Engineer: The target is a DUF3592 domain-containing protein from Chitinophagaceae.

Target sequence: MQDKAINKYIKYILFGGILLGITYMFFTGRIMSEKLKEKGVYKLGIISDIRNGKNGALHTCNYIYHGESFTTKFTAAGLGLQKGNLIFINFLPSDPKVCNPLYEIKVPPCLTIESSPEEGWKKLPPDTCR

Starting minibinder sequence: NPPPSSDFQFFYNQARVILAELQDIIDDLEDYIEQNDDDDDDDDDLLLLRILRYFYYYFKSFIQFFYRIFQ

Predicted starting complex, target first:
Amino acid sequence: MQDKAINKYIKYILFGGILLGITYMFFTGRIMSEKLKEKGVYKLGIISDIRNGKNGALHTCNYIYHGESFTTKFTAAGLGLQKGNLIFINFLPSDPKVCNPLYEIKVPPCLTIESSPEEGWKKLPPDTCR
Amino acid sequence: NPPPSSDFQFFYNQARVILAELQDIIDDLEDYIEQNDDDDDDDDDLLLLRILRYFYYYFKSFIQFFYRIFQ
Repeated sequence: MQDKAINKYIKYILFGGILLGITYMFFTGRIMSEKLKEKGVYKLGIISDIRNGKNGALHTCNYIYHGESFTTKFTAAGLGLQKGNLIFINFLPSDPKVCNPLYEIKVPPCLTIESSPEEGWKKLPPDTCR
Repeated sequence: NPPPSSDFQFFYNQARVILAELQDIIDDLEDYIEQNDDDDDDDDDLLLLRILRYFYYYFKSFIQFFYRIFQ
């Protein structure tokens, strides 16, 4: 089954395809980031799964907006997060699958998933846990 | 170190998630091939593994390049 010609074409096609795909991801990501800055809201999401791997831990986080469930993922190491922990999610109300998980911001300990307003916060809530 | 909240953060997070999921797929395929030593199955599985490895290395290289430029 050794076919050097097939391997050559595979490399060529993959190189070009990946370059185009990454370029597309980069420019669409900039557009989505601008929309999040202008119109994004904040809600709490719950870590539902953590899968350890060679490139760090892949976290899965769930959040709810207007009765619909959404999922986002992120990779990070050394956060000490566990299943059931809360993180802030910055997302677009018009298209909530467009989001940034804000896993580096500490969630005040008195907050629960029910603490998030139905429409979300326009700015991150202050720590009011007294 | 992730970059600060910026135009690059959305792209970078998506890219890192894709790399993590692709690594998992490659690892699963490698384990499957190790458990099966049938020559006919090995030929097709080895081609798939080779394709996924090329995709992984090129994708990772481009992401690292973009990270260094837009850091």

Analyst: All structures here are computed, so every effect on binding is a prediction rather than a measurement.

Engineer: The first trial changes the binder's aspartate 7 to proline and phenylalanine 62 to leucine. What happens?

Analyst: Predicted binding is about the same, so the starting design stays. Binder loop residue 7 gives up a salt bridge to target Lys37 and a hydrogen bond to Ser33, but escapes the like charge of Glu34 and rests against Arg30 and Ser33. In the binder's second helix, Leu62 covers the same hydrophobic target residues as the ring it replaces.

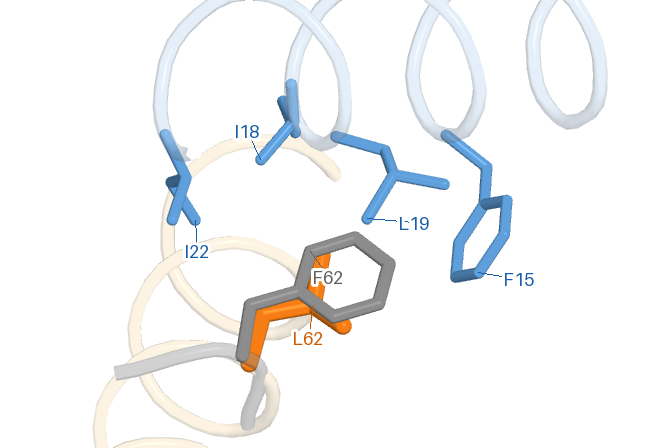
Phenylalanine 62 to leucine, with the old side chain gray, the new one orange, and target Phe15, Ile18, Leu19 and Ile22 blue. The close-ups each come from a single predicted structure, whose polar contacts are dashed; a bond that most other predictions lack is treated as absent in the text.

Engineer: What about glutamate 21 to leucine with phenylalanine 66 to histidine?

Analyst: That pair is predicted to weaken binding and is dropped. Binder position 21 loses its salt bridge to target Lys73, and the leucine only grazes Leu58. Binder His66 keeps target Phe26 but loses Ile22. Either the missing charge pair or the more polar ring on a greasy surface could be responsible.

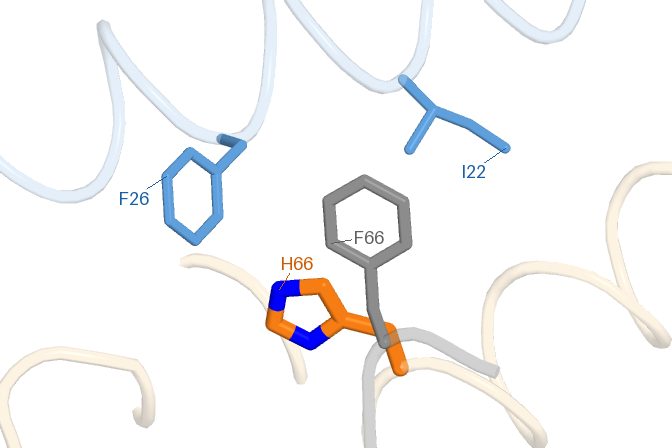
Phenylalanine 66 to histidine, beside target Ile22 and Phe26.

Engineer: And aspartate 28 to arginine with isoleucine 51 to tryptophan?

Analyst: The calculation has no real preference, and neither swap is kept. Binder Trp51 lies against target Lys11 and Leu14 instead of Ile10, while binder Arg28 brings a positive charge near target Arg51. Hydrogen bonds to target Asn7 and Ser33 also disappear, so any benefit from the larger ring may be offset.

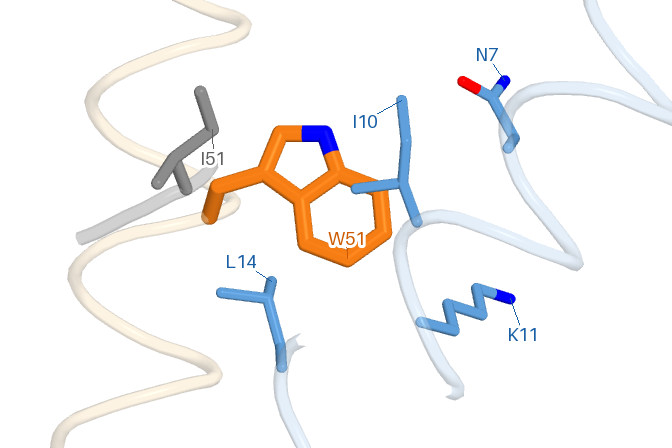
Isoleucine 51 to tryptophan, with target Asn7, Ile10, Lys11 and Leu14.

Engineer: How do isoleucine 18 to phenylalanine and aspartate 27 to glutamate fare?

Analyst: This version is expected to be a weaker binder and is set aside. Binder Ile18 sits against target Met25, whereas the phenylalanine finds no lasting partner. Binder Glu27 keeps the aspartate's charge but not its salt bridge to target Lys54. Both swaps preserve chemical character, which suggests that size and reach matter at one or both sites.

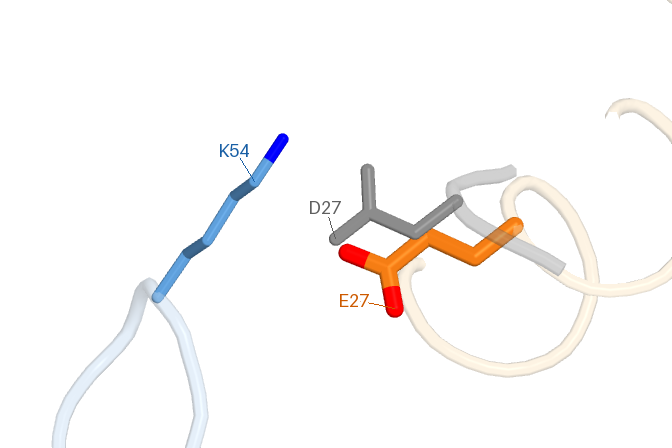
Aspartate 27 to glutamate, near target Lys54.

Engineer: What comes of phenylalanine 11 to lysine and glutamine 23 to aspartate?

Analyst: The design is far less likely to bind, by the model, and is discarded. In the binder's first helix, Phe11 nestles against target Ile22, Met25 and Phe26, while Gln23 only brushes target Lys54 and Asn55. The variant cannot be placed reliably on the target, so there are no new contacts to read. A charge in that hydrophobic patch is the likelier cause, though the swaps are not separated.

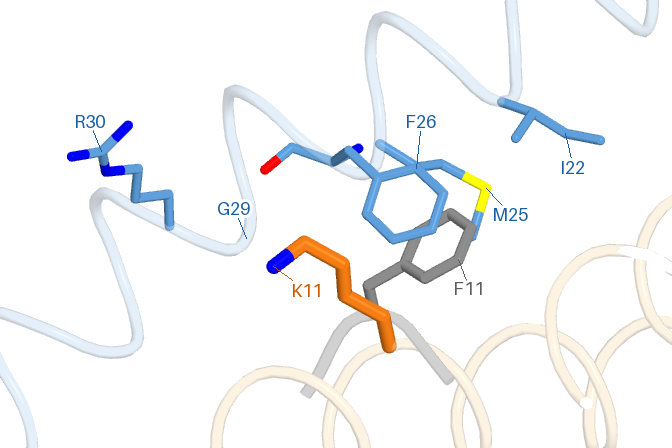
Phenylalanine 11 to lysine, with target Ile22, Met25, Phe26, Gly29 and Arg30.

Engineer: What about phenylalanine 10 to methionine with aspartate 43 to tyrosine?

Analyst: Expected binding hardly moves, and the starting design remains the best design so far. Binder Met10 retains target Met32, Leu36 and Asn100 and adds Ser33, but lets go of Gly29, Val98 and Cys99. A flexible hydrophobic chain seems a workable substitute here. Binder Tyr43 merely skims target Asp3, where the aspartate has no stable contact.

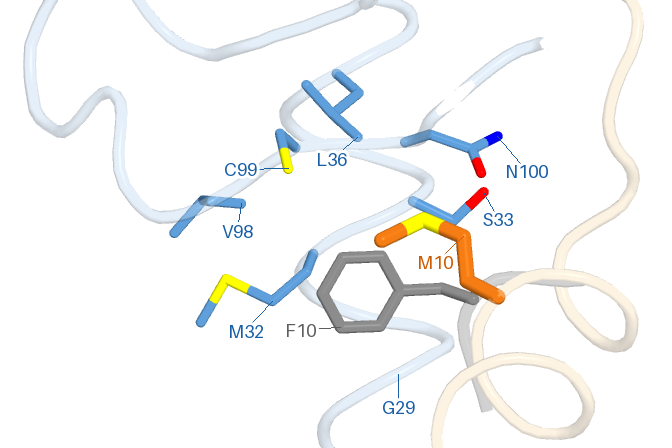
Phenylalanine 10 to methionine, among target Gly29, Met32, Ser33, Leu36, Val98, Cys99 and Asn100.

Engineer: And phenylalanine 8 to tyrosine with alanine 20 to proline?

Analyst: The model rates this about level, so neither is carried forward. Binder Tyr8 keeps target Phe26 and adds Arg30. Binder Pro20 meets target Asn55, whereas the alanine lightly touches Leu58 and Thr75. Proline tends to strain a helix, which might cancel the added packing.

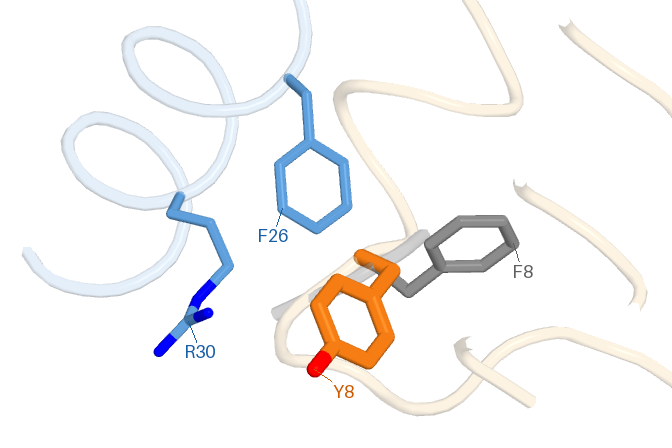
Phenylalanine 8 to tyrosine, beside target Phe26 and Arg30.

Engineer: The next trial pairs alanine 20 to leucine with phenylalanine 62 to leucine. How does it do?

Analyst: It is predicted to strengthen binding and becomes the best design so far. Binder Leu20 reaches target Gly56 and Thr75, and nearby binder Gln23 and Asp24 engage target Asn55. Binder Leu62 again preserves the ring's contacts. Since that swap also appears in a neutral pair, filling the space at position 20 is the more plausible source of the gain, though it is not isolated.

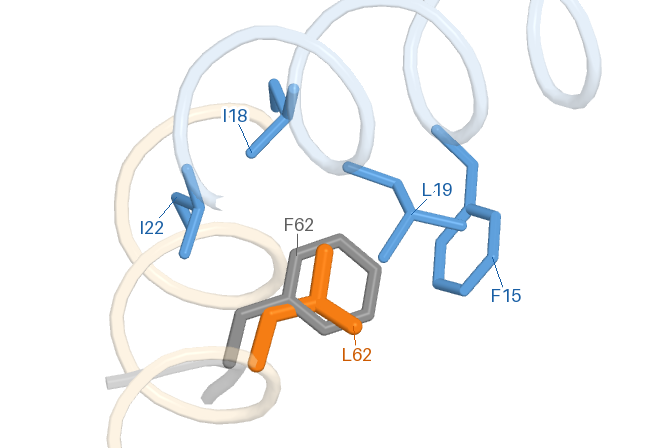
Phenylalanine 62 to leucine, against target Phe15, Ile18, Leu19 and Ile22.

Engineer: From there, what do proline 3 to valine and aspartate 24 to proline do?

Analyst: They are disfavored by the calculation and left behind. Binder Pro24 still touches target Arg51, but lacks the aspartate's salt bridge to it and its hydrogen bond to Asn55. It may also distort the first helix. Binder Val3 loses only a faint contact with target Glu104, so position 24 looks the likelier cause.

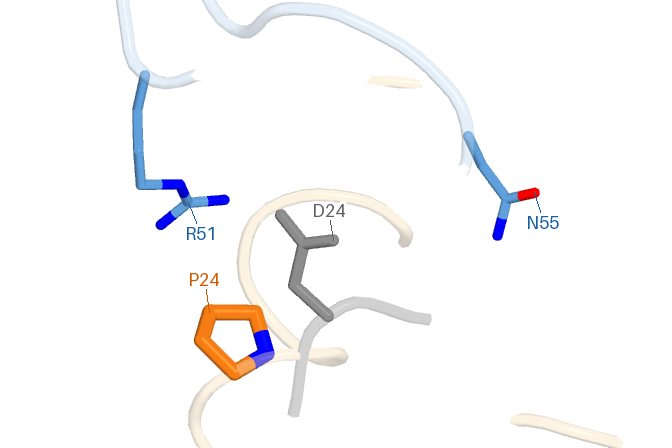
Aspartate 24 to proline, near target Arg51 and Asn55.

Engineer: How about phenylalanine 10 to tyrosine with leucine 62 to valine?

Analyst: Predicted binding is essentially unchanged, and the pair is not adopted. Binder Tyr10 loses target Gly29 but gains a hydrogen bond from its backbone to Asn100. The shorter binder Val62 holds only target Ile22, giving up Phe15, Ile18 and Leu19. The effects may cancel, or both may be small.

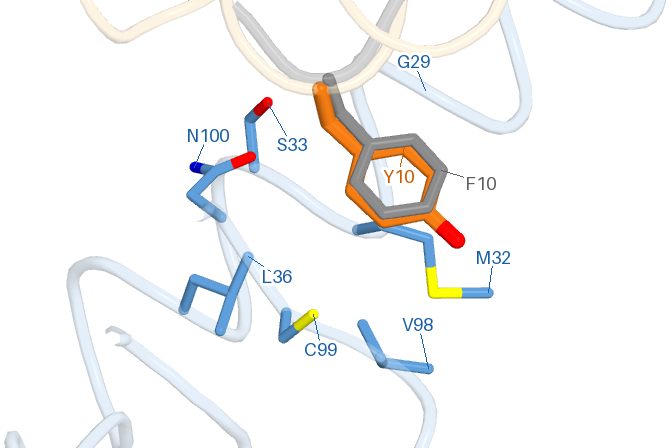
Phenylalanine 10 to tyrosine, among target Gly29, Met32, Ser33, Leu36, Val98, Cys99 and Asn100.

Engineer: And phenylalanine 10 to tyrosine with leucine 20 to glutamate?

Analyst: This combination is favored by the calculation, and both swaps are carried forward. Where the leucine offers only packing, binder Glu20 hydrogen bonds to the backbone of target Lys54 and Asn55 and to the Asn55 side chain. A carboxylate plausibly suits the donors on this positively charged loop. Binder Tyr10 also adds target Leu36 and Asn100 to its packing, so the credit cannot go to either swap alone.

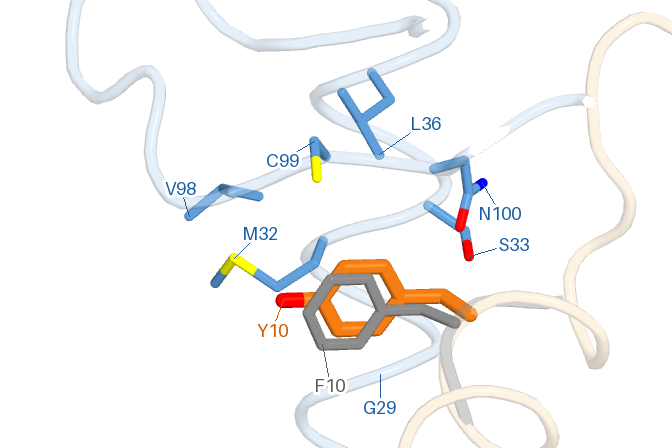
Phenylalanine 10 to tyrosine, with target Gly29, Met32, Ser33, Leu36, Val98, Cys99 and Asn100.

Engineer: What follows from aspartate 24 to glutamate and tyrosine 58 to valine?

Analyst: The result is expected to be a stronger binder and is now the best design so far. Binder Glu24 maintains the salt bridge to target Arg51. Binder Val58 keeps target Phe15 and Ile18 but releases Lys11 and Leu14, while binder Tyr54 gains a hydrogen bond to the backbone of target Lys11. The smaller residue may let its neighbor settle, but the contacts do not fully explain the gain.

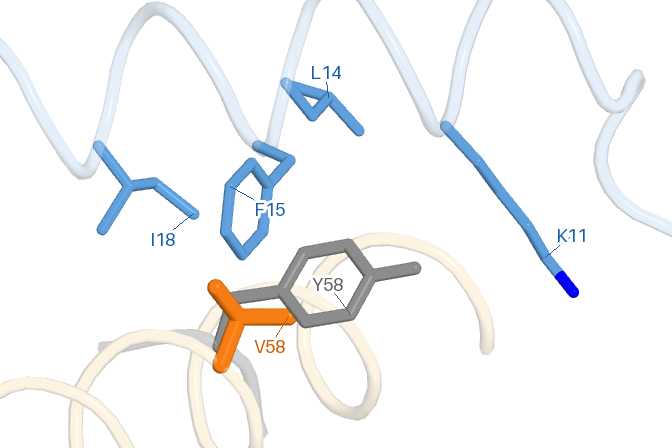
Tyrosine 58 to valine, beside target Lys11, Leu14, Phe15 and Ile18.

Engineer: What about arginine 16 to methionine with valine 58 to tyrosine?

Analyst: Those swaps are predicted to weaken binding, so neither stays. Binder Met16 keeps a backbone hydrogen bond to target Thr75, but loses the arginine's packing there and its bond to the Asn55 backbone. Binder Tyr58 regains target Leu14, while the bond from binder Tyr54 to target Lys11 disappears. That fits a preference for valine at 58, although losing the arginine could also account for the drop.

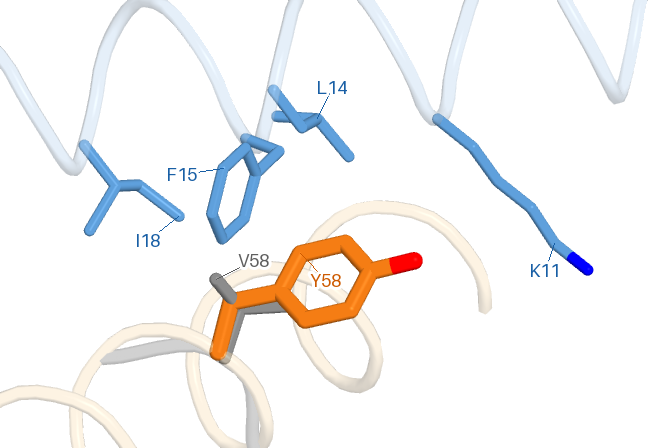
Valine 58 to tyrosine, beside target Lys11, Leu14, Phe15 and Ile18.

Engineer: How do aspartate 7 to proline and isoleucine 51 to leucine compare?

Analyst: The design is about as likely to bind, by the model, and the swaps are not retained. Binder Pro7 keeps the backbone hydrogen bond to target Ser33 and removes the like charge near Glu34. Binder Leu51 touches target Ile6 just as isoleucine does. Once again, a pair that relieves this repulsion brings no net gain.

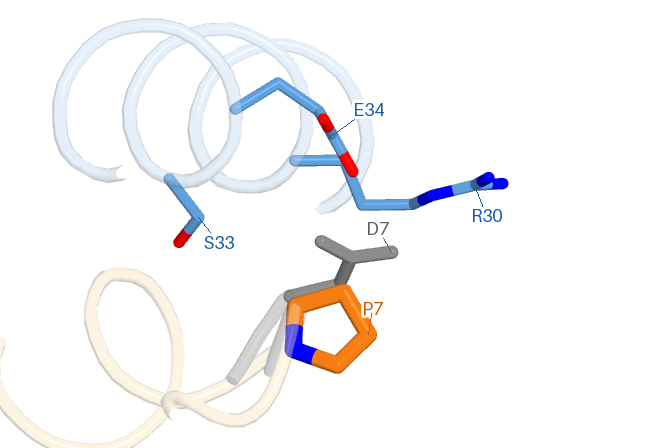
Aspartate 7 to proline, near target Arg30, Ser33 and Glu34.

Engineer: And glutamine 14 to lysine with isoleucine 63 to phenylalanine?

Analyst: The calculation finds little difference, leaving the best design so far in place. Binder position 14 remains at the fringe of target Met25, with the lysine also brushing Thr72. Binder Phe63 makes only glancing contact with target Ile22, which the isoleucine sits against, so extra bulk adds no packing there.

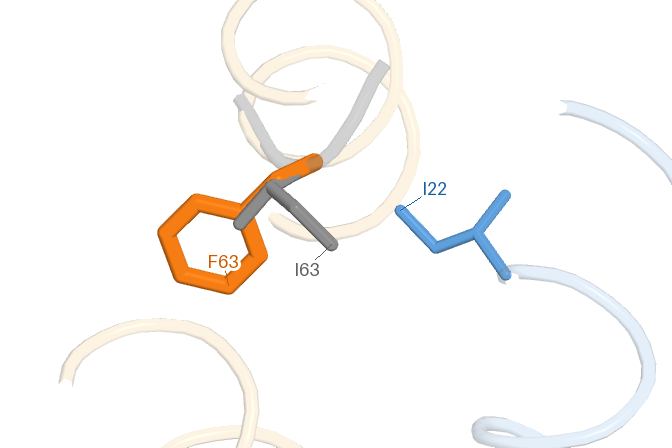
Isoleucine 63 to phenylalanine, next to target Ile22.

Engineer: What do glutamine 35 to glutamate and arginine 68 to lysine do?

Analyst: Modeled binding stays about the same, and neither is taken up. These binder positions have no persistent contact with the target before or after, which probably explains the indifference.

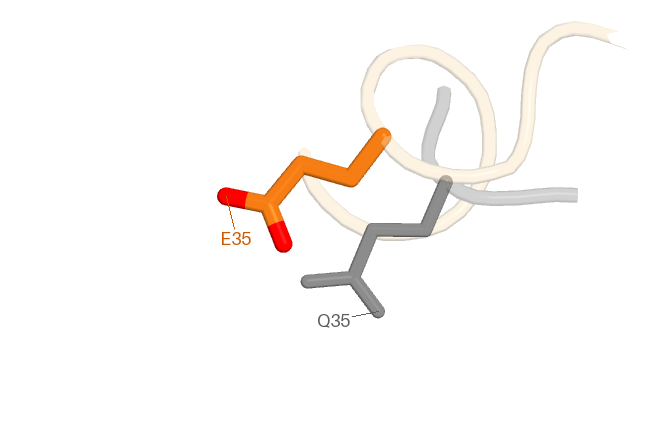
Glutamine 35 to glutamate, with no target residue close enough to be drawn.

Engineer: And glutamine 9 to alanine with tyrosine 67 to lysine?

Analyst: No real change in binding is predicted, so these are not kept. Binder Ala9 loses only a marginal touch on target Asn100, and binder position 67 has no stable target partner with either side chain.

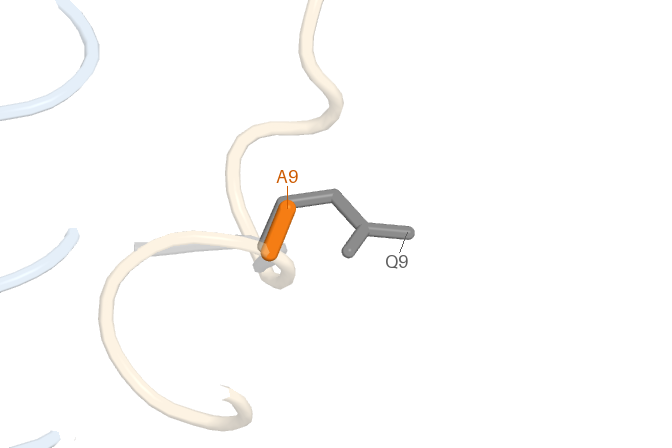
Glutamine 9 to alanine, with no target residue near enough to show.

Engineer: Which design comes out best overall?

Analyst: The one from the twelfth trial, which is expected to be a far stronger binder than the start and has a confidently predicted interface. Its net swaps are phenylalanine 10 to tyrosine, alanine 20 to glutamate, aspartate 24 to glutamate, tyrosine 58 to valine and phenylalanine 62 to leucine.

Final sequence: NPPPSSDFQYFYNQARVILEELQEIIDDLEDYIEQNDDDDDDDDDLLLLRILRYFYYVFKSLIQFFYRIFQ

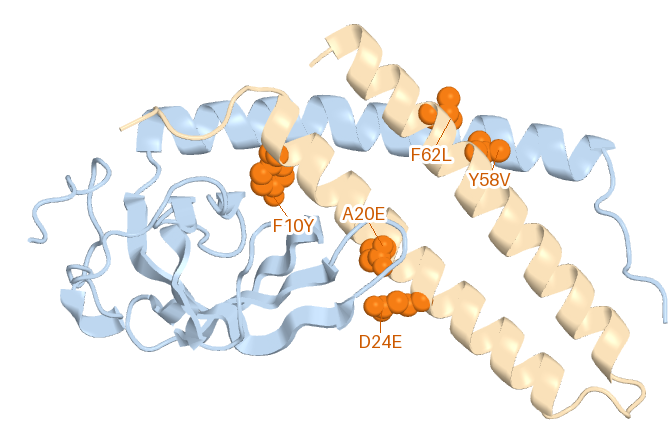
The whole final complex, with the target pale blue, the binder pale orange, and side chains that differ from the start as orange spheres.

Engineer: So what does this target want from a binder?

Analyst: The predictions favor hydrophobic cover for the target helix from Leu14 to Phe26. Binder Phe8, Phe11 and Ile18 supply it from the first helix, and Tyr54, Phe55, Val58, Phe59, Leu62, Ile63, Phe66 and Phe70 from the second. Large rings are not needed everywhere, since valine serves at 58 and leucine at 62. Binder position 10 takes a sizable, mostly nonpolar side chain between target Met32 and Asn100, with tyrosine in the best design.

On the polar side, they favor binder acids at 21, 24 and 27, facing target Lys73, Arg51 and Lys54 respectively, with the shorter aspartate at 27. Binder Glu20 and Arg16 add hydrogen bonds to the target loop around Asn55.

Because the swaps come in pairs, single-position lessons remain inferences. The predictions argue most strongly against a charge at binder position 11. They also disfavor designs that break those salt bridges, remove Arg16, or place phenylalanine at 18, proline at 24 or histidine at 66.